# Substitutions in a minibinder against an HMA domain-containing protein

The target is an HMA domain-containing protein from Alphaproteobacteria.

Target sequence: MSTVFDVEKMSCQNCVKHVTKAVQGVEPGAQVQVELSTGKVTVTPSPADPGAVAKAIQDAGYPAQVAG

Starting minibinder: NHQHQFQHLSEYAQREIRELYRRADRLPPKFRNAFYEFGRDSFEMHEQQGLSDDQVIADMRMALESIEEVAAADAGAKAAAAAQNN

Backbone model:
């Protein structure tokens, strides 16, 4: 099971690294897949609190919302 | 003081990056610290992956703009929440 987030302003591989770190700060050991062309960030397994993950991504400096 | 982290880049790049840090210093601490971390990682990628000085500057400029946007939205949301609770 996984949850997708819509994340804006990601333009480079350093951005991917920082989004990944932000997610893993809330969900240690989570698998994070980033599609720069679409702005989709997929977190596996689904986080217990997707809103907290979105907030962590926002606090890293990237507008973010749970997709859907 | 961040100068030692990017002193290996050209003088032009160093001046541009100092201005970006000057802008970042005005942000709330969590967003300022997010930019500091981004910068450190950008300088490491420059050395390890061969990014140009111009690409480092562009990446950092875009990151700071995004961080500033999120910081402004976050400040507005906190003010609105405080008003609703009182």
């Amino acid at each position: 099971m996984s949850t997708v987030f819509d994340v804006e302003k990601m333009s480079c591989q350093n951005c991917v690294k920082h989004v990944t770190k932000a997610v893993q700060g809330v969900e240690p050991g989570a698998q994070v897949q980033v599609e720069l062309s679409t702005g989709k960030v997929t977190v596996t397994p689904s986080p217990a609190d997707p809103g907290a993950v979105a907030k962590a991504i926002q606090d890293a400096g990237y507008p973010a919302q749970v997709a859907g | 003081n961040h100068q030692h982290q990017f002193q290996h880049l050209s003088e032009y790049a160093q001046r541009e990056i100092r201005e970006l840090y000057r802008r970042a210093d005005r942000l709330p601490p969590k967003f300022r610290n997010a930019f500091y971390e981004f910068g450190r990682d950008s300088f490491e990628m420059h050395e390890q992956q061969g990014l140009s000085d111009d690409q480092v500057i562009a990446d950092m400029r875009m990151a700071l703009e995004s961080i500033e946007e999120v910081a402004a939205a976050d400040a507005g949301a906190k003010a609105a929440a405080a008003a609703q609770n009182n």

All structures here are predicted, and every change in binding is a computational model's assessment of them, not a measurement.

## Step 1: D59N + M62I

With D59N + M62I, the variant ranks far lower than the starting design, which remains the working design. Both positions lie on binder helix 4, where Asp59 rests against target Cys12 and Met62 grazes target Ser11. Asparagine removes a charge, while isoleucine brings a branch close to the helix backbone. The variant cannot be placed reliably on the target, so neither substitution can be singled out.

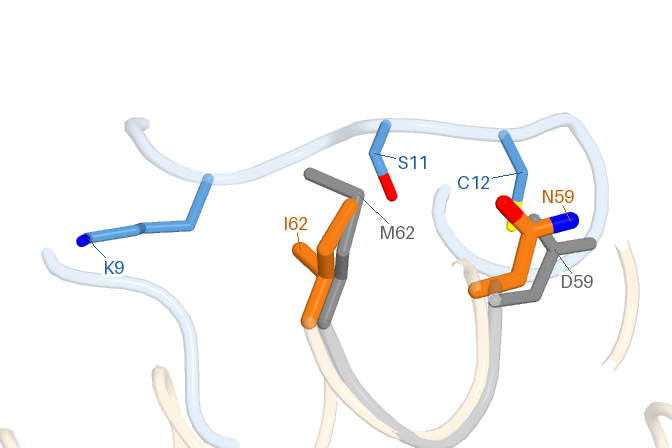
D59N + M62I near target Lys9, Ser11 and Cys12, with old side chains in gray, new ones in orange and target residues in blue. Dashes in these pictures mark polar contacts in a single prediction; only those that persist from model to model count as bonds in the text.

## Step 2: D41V + M62A + I67L

Predicted affinity decreases with D41V + M62A + I67L, and the set is dropped. Binder Asp41, on helix 3, forms salt bridges with target Lys17 and Lys21 and a hydrogen bond with target His18. Valine can do neither, which is a plausible cause of the loss. However, binder Met62 is also shortened, and Ile67, which lies against target Gly61, changes shape. No dependable model of the complex emerges to help separate these effects.

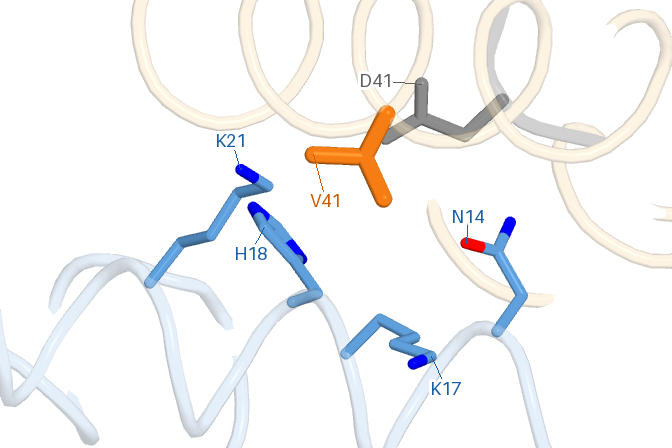
D41V beside target Asn14, Lys17, His18 and Lys21.

## Step 3: A34T

A34T leaves the ranking essentially unchanged and is not carried forward. Binder Ala34, on helix 3, sits against target Ala60. Threonine preserves that contact and adds a hydrogen bond to the backbone of target Asp59. A new hydrogen bond need not be a net gain, since both partners may have to give up bonds to water.

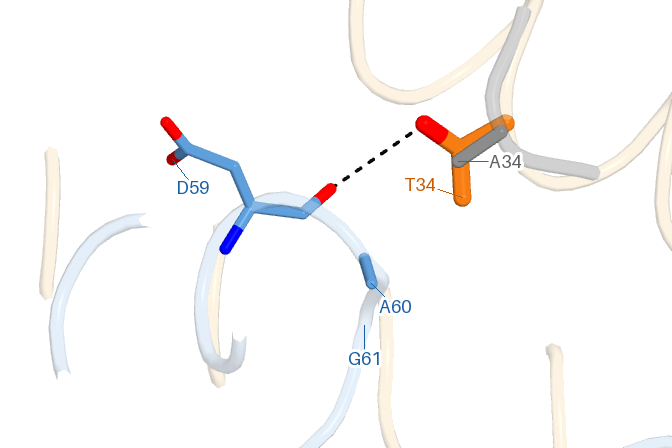
A34T with target Asp59, Ala60 and Gly61.

## Step 4: F31L + F38Y + D41F

The combination F31L + F38Y + D41F is predicted to weaken binding greatly and is discarded. In helix 3 of the working design, Phe31 leans on target Asp59, and Phe38 nestles among target Cys12, Asn14, Cys15 and His18. Tyrosine adds a hydroxyl that this site may not accommodate, while phenylalanine at position 41 cannot replace the aspartate's salt bridges. These are only possible causes, as the variant's position on the target is uncertain.

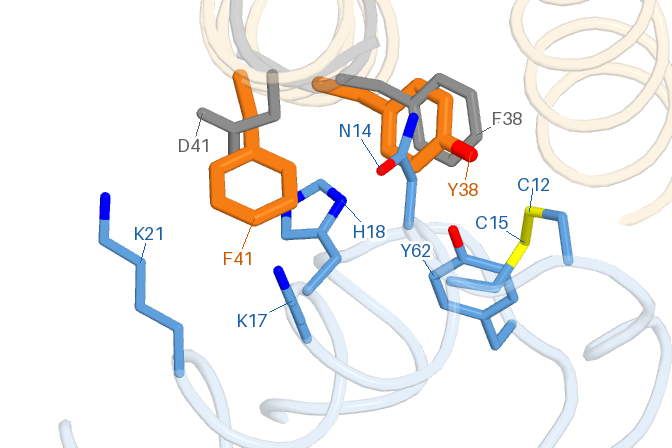
F38Y + D41F among target Cys12, Asn14, Cys15, Lys17, His18, Lys21 and Tyr62.

## Step 5: S42E

The modelled interface improves with S42E, and this variant becomes the working design. Serine and glutamate at this helix 3 position both hydrogen-bond to target Asn14, so the partner is unchanged. The longer, charged glutamate may reach the asparagine's amide more comfortably or accept its hydrogen bond more strongly, although the contacts alone do not establish why it is preferred.

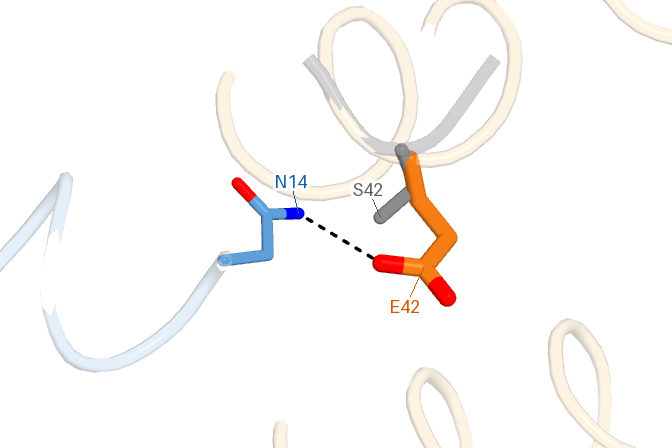
S42E next to target Asn14.

## Step 6: D59L + S66H

A variant carrying D59L + S66H is expected to be a much weaker binder and is set aside. On binder helix 4, Asp59 touches target Cys12, while Ser66 lies against target Lys9 and hydrogen-bonds to the backbone of target Gly61. A serine must approach closely to make such a bond, so a histidine ring may not fit. The variant has no well-defined binding mode, and the leucine could also contribute.

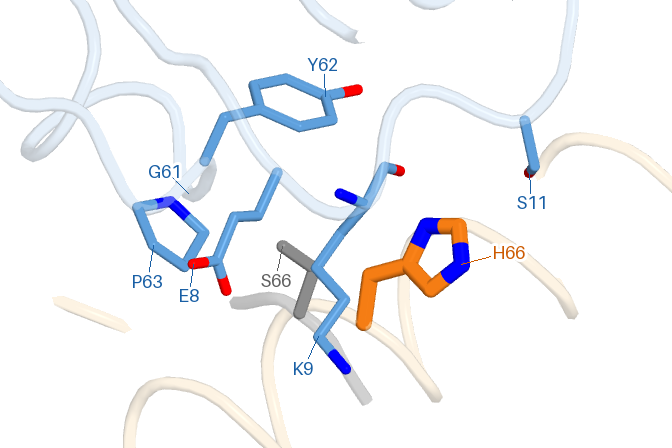
S66H amid target Glu8, Lys9, Ser11, Gly61, Tyr62 and Pro63.

## Step 7: Y12R + E42S + M62S

Y12R + E42S + M62S ranks lower, leaving the working design as it is. Binder position 12, on helix 2, makes no lasting target contact with either side chain. Ser42 still bonds to target Asn14, and Ser62 skims target Ser11 as methionine does. Elsewhere, binder Phe38 loses target Cys12, while binder Glu37, Glu44 and Met45 gain contacts with target His18, Lys17 and Gln13, respectively. Undoing S42E probably accounts for some of the decline, which the added contacts do not offset.

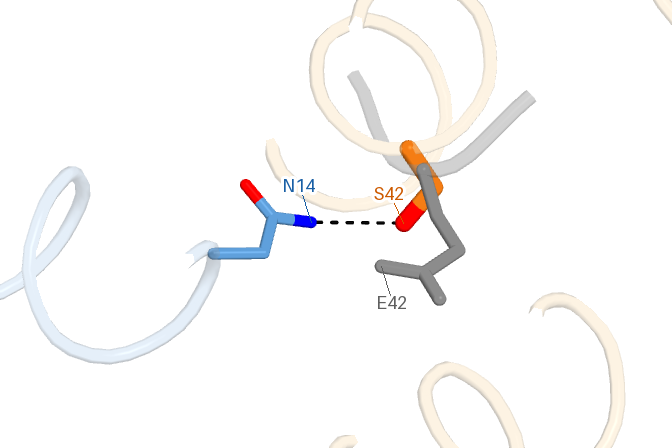
E42S alongside target Asn14.

## Step 8: F31W + I67R + E68R

Predicted affinity increases with F31W + I67R + E68R, and all three enter the working design. Where binder Phe31 rests on target Asp59, tryptophan offers an indole NH and hydrogen-bonds to the backbone of target Gln58. On helix 4, Arg67 keeps isoleucine's contact with target Gly61, lies along target Tyr62, and hydrogen-bonds to that tyrosine and to the backbone of target Ala60. Binder Met62 also settles against target Lys9, and Glu69 against target Pro63. Position 68 has no persistent partner before or after.

Trp31 and Arg67 both combine a packing surface with a hydrogen-bond donor. That may suit the end of a target helix, where backbone carbonyls often lack partners, but their separate contributions are unknown.

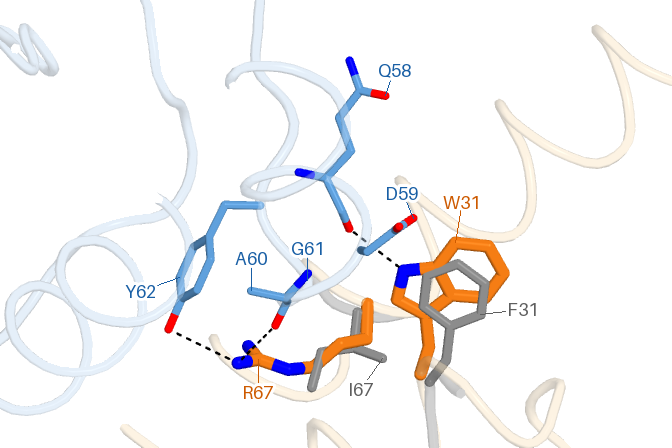
I67R + F31W along target Gln58, Asp59, Ala60, Gly61 and Tyr62.

## Step 9: E37F + D41N + E42P

With E37F + D41N + E42P, the modelled interface deteriorates sharply, and the substitutions are rejected. Binder Glu37 only brushes target His18, but Asp41 pairs with target Lys17 and bonds to His18, and Glu42 bonds to target Asn14. The variant strips these negative charges from helix 3 and introduces proline, which lacks the backbone NH that a helix relies on. Either change could explain why no reliable arrangement with the target is found.

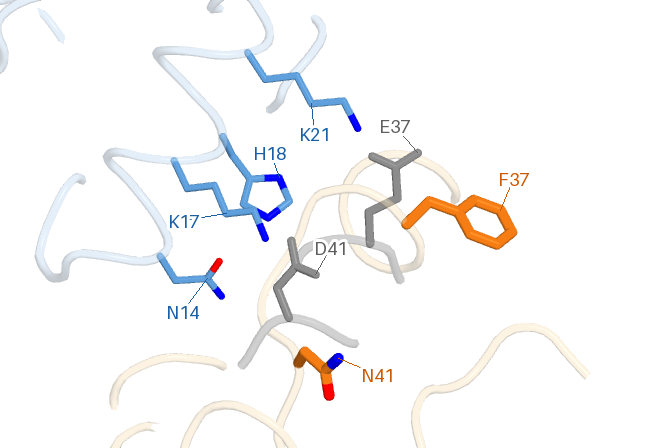
D41N + E37F, with the variant overlaid on the earlier design's pose, near target Asn14, Lys17, His18 and Lys21.

## Step 10: A34V + S66D

The A34V + S66D variant ranks far lower and is not kept. Binder Ala34 lightly touches target Asp59 and Ala60, and valine would need more room there. At binder position 66, aspartate might seem a good match for target Lys9, yet it cannot donate a hydrogen bond as serine probably does to the backbone of target Gly61. The variant's placement is unresolved, so both explanations remain tentative.

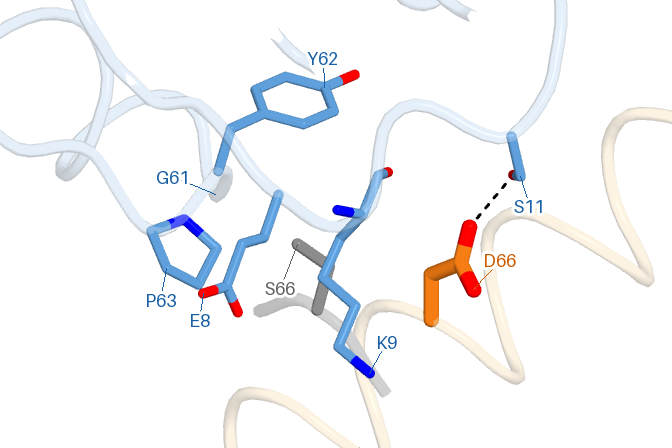
S66D with target Glu8, Lys9, Ser11, Gly61, Tyr62 and Pro63.

## Step 11: E42N + S66L + D74S

E42N + S66L + D74S is predicted to weaken binding markedly, so the working design stands. Binder Asp74 has no regular target partner at this stage, whereas Glu42 and Ser66 hydrogen-bond to target Asn14 and Gly61. Asparagine shortens and neutralizes the first of these side chains, and leucine replaces the second with nonpolar bulk. Again a variant that enlarges position 66 yields no trustworthy complex, which suggests a need for serine's small size, though other substitutions accompany it each time.

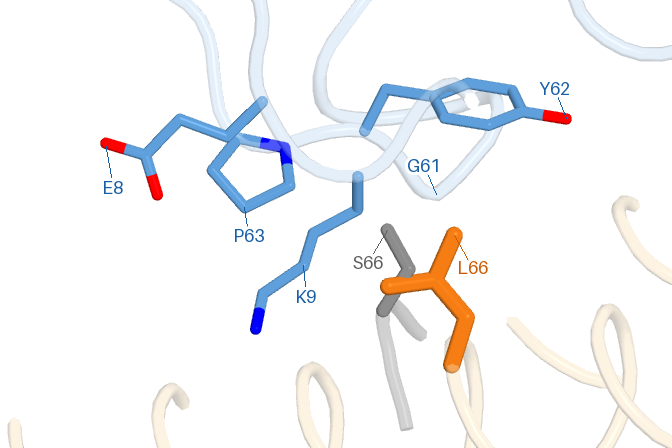
S66L near target Glu8, Lys9, Gly61, Tyr62 and Pro63.

## Step 12: A34T

Made in the current working design, A34T leaves predicted affinity about the same, and alanine stays. Threonine sits more fully against target Ala60. Meanwhile, a backbone hydrogen bond with target Asn14 passes from binder Phe38 to Asp41, binder Met45 loses its packing against that asparagine, and Arg67 loses its hydrogen bond to target Tyr62. The gains and losses appear to cancel.

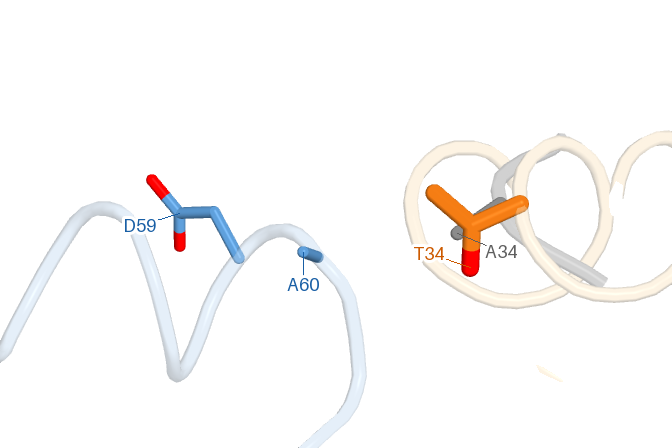
A34T beside target Asp59 and Ala60.

## Step 13: K30F

K30F is expected to give a weaker binder and is not adopted. Binder Lys30, on helix 3, lies against target Asp59 and forms a salt bridge with it, despite the nearby positive charge of target Lys55. Phenylalanine keeps the packing but removes both the attraction and the repulsion. Because it is the only substitution, the result suggests that the salt bridge is worth more than the neighboring like charge costs.

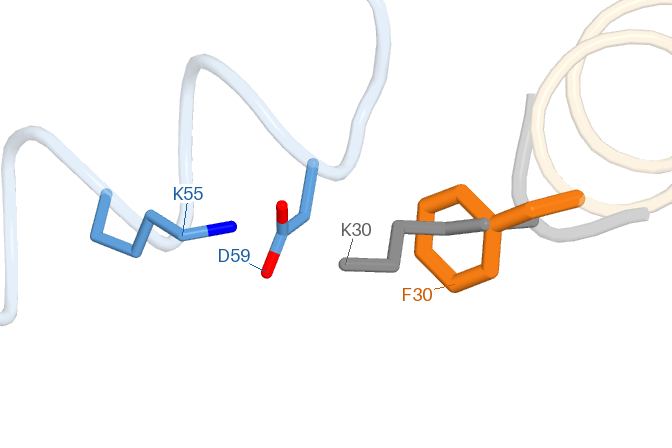
K30F with target Lys55 and Asp59.

## Step 14: Y12R

The ranking hardly moves with Y12R, and the working design retains tyrosine. Neither side chain at this helix 2 position engages the target consistently, which fits the neutral result. It also hints that the decline in step 7 comes from the other substitutions, although the surrounding design differs.

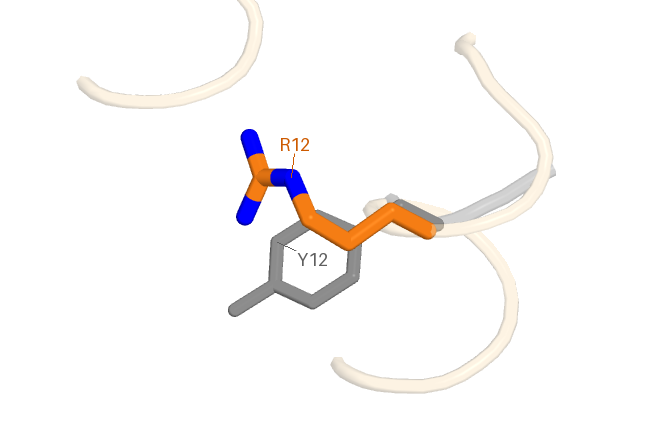
Y12R, with no target residue near enough to be drawn.

## Step 15: F38M + R67W

Predicted affinity decreases steeply with F38M + R67W, and the pair is discarded. Binder Phe38 covers target Cys12, Asn14 and Cys15 with a flat, rigid ring that flexible methionine may imitate poorly. At binder position 67, tryptophan is broader and stiffer than arginine and may be unable to reproduce its bonds to target Ala60 and Tyr62. The variant cannot be positioned with confidence, and either helix could be the source of the loss.

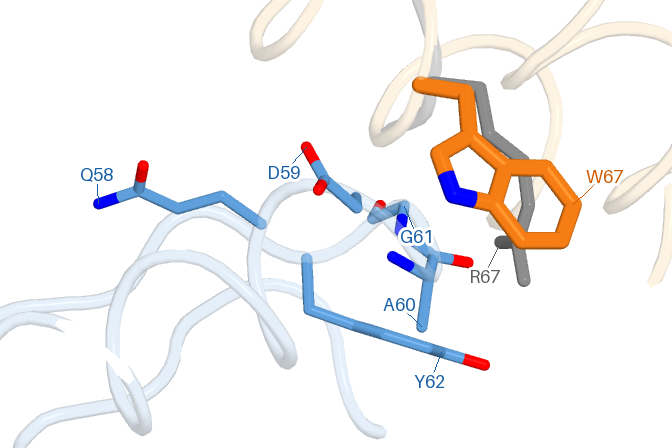
R67W, with the variant superimposed on the earlier design's pose, near target Gln58, Asp59, Ala60, Gly61 and Tyr62.

## Step 16: A34T + E47R

A34T + E47R ranks higher, and both substitutions are carried forward. The contacts shift just as in step 12, with binder Thr34 resting on target Ala60. Position 47, farther along helix 3, has no stable target contact as either glutamate or arginine. Since A34T alone is neutral in this same design, the difference points to E47R, by itself or together with threonine. The contacts do not explain it; an effect on the binder's overall charge or helix stability is possible.

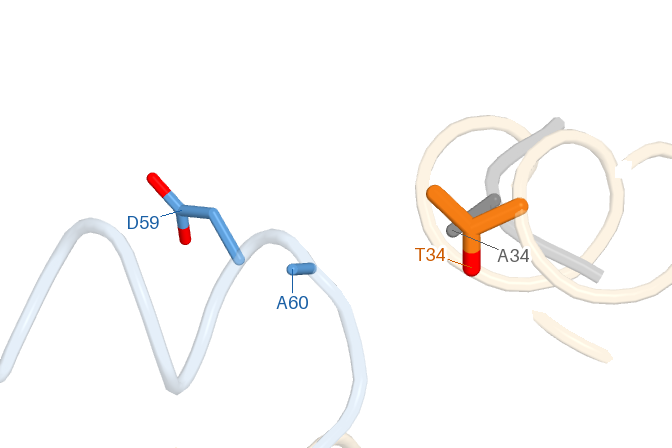
A34T next to target Asp59 and Ala60.

## Step 17: F38H + R67L

The modelled interface deteriorates severely with F38H + R67L, and neither is retained. Histidine offers a smaller, more polar ring where binder Phe38 meets target Cys12, Asn14 and Cys15. Leucine cannot supply the hydrogen bond from binder Arg67 to the backbone of target Ala60. No clear binding geometry is obtained. Every variant that replaces Phe38 fares much worse, which suggests that the phenyl ring matters, although none changes it alone.

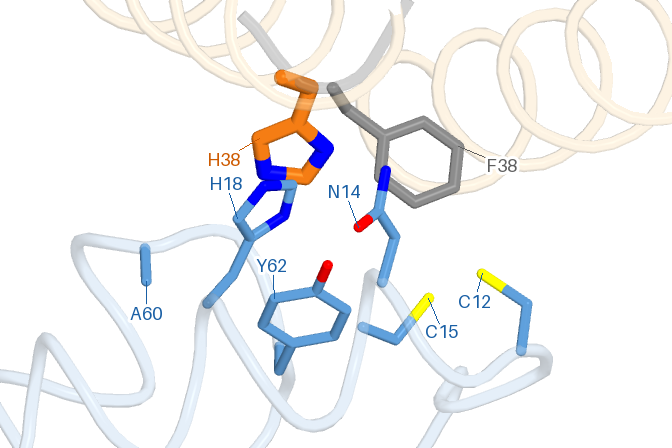
F38H among target Cys12, Asn14, Cys15, His18, Ala60 and Tyr62.

## Step 18: L9M + M45Q

L9M + M45Q is predicted to strengthen binding and joins the working design. Binder position 9 lies in a loop and has no sustained target contact in either form. On helix 3, Met45 only grazes target Asn14, whereas Gln45 hydrogen-bonds to it. Glutamine has a reach similar to methionine's but ends in an amide that can both donate and accept. This bond is the likelier source of the gain, though L9M cannot be excluded.

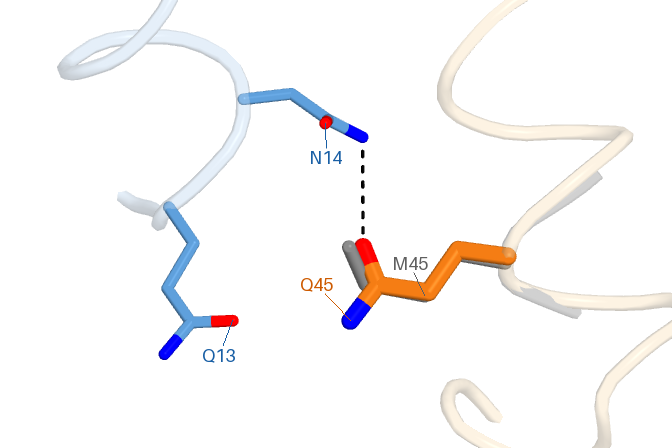
M45Q alongside target Gln13 and Asn14.

## Step 19: V70A

With V70A, the design is expected to be a far weaker binder, so valine stays. Binder Val70, on helix 4, fits against target Gln58, Tyr62 and Pro63. Alanine touches target Gly61 and Pro63 but no longer reaches the glutamine or tyrosine. Binder Glu69 also loses target Pro63, and renewed contact between binder Arg67 and target Tyr62 does not compensate. So large an effect from removing two methyl groups suggests that valine fills an important space in the interface.

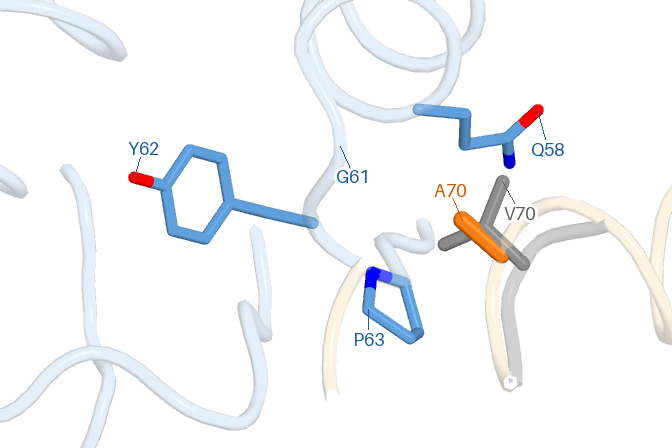
V70A with target Gln58, Gly61, Tyr62 and Pro63.

## The design with L9M + F31W + A34T + S42E + M45Q + E47R + I67R + E68R

The working design from step 18 is the best overall. It ranks far higher than the starting design, and its interface is predicted with confidence.

Final sequence: NHQHQFQHMSEYAQREIRELYRRADRLPPKWRNTFYEFGRDEFEQHRQQGLSDDQVIADMRMALESRREVAAADAGAKAAAAAQNN

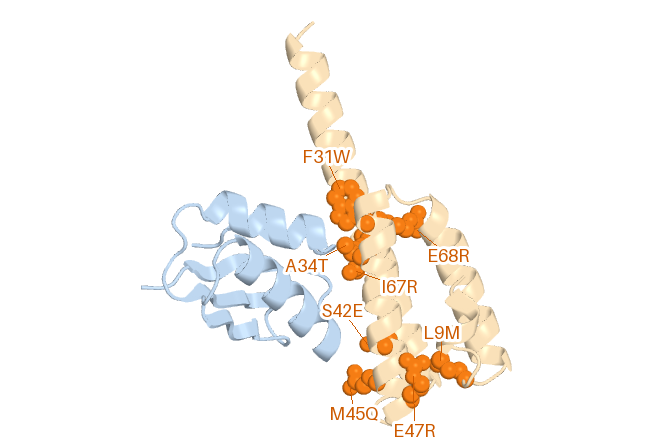
The whole final complex, with the target in pale blue, the binder in pale orange and side chains that differ from the start as orange spheres.

## What this target wants from a binder

The predictions favor two binder helices that combine close nonpolar packing with well-placed polar groups. On helix 3, they favor phenylalanine at position 38, against target Cys12, Asn14, Cys15 and His18. Nearby, aspartate at 41 complements target Lys17 and His18, while glutamate at 42 and glutamine at 45 hydrogen-bond to target Asn14.

Around target Gln58 to Gly61, the models favor side chains that bond to the backbone: binder Trp31, Ser66 and Arg67. Thr34 does so too, although it brings no predicted gain alone. Single substitutions give the clearest support for binder Glu42, for Lys30 opposite target Asp59, and for the branched, nonpolar Val70 against target Gln58, Tyr62 and Pro63. Arg47 is favored alongside Thr34, without a direct contact to explain it.

The predictions argue against shrinking binder position 70 or trading the charge at 30 for an aromatic ring. With less certainty, because the evidence comes from combined substitutions, they also disfavor replacing binder Phe38 or Asp59, neutralizing Asp41, enlarging Ser66, putting leucine or tryptophan at 67, and introducing proline into helix 3.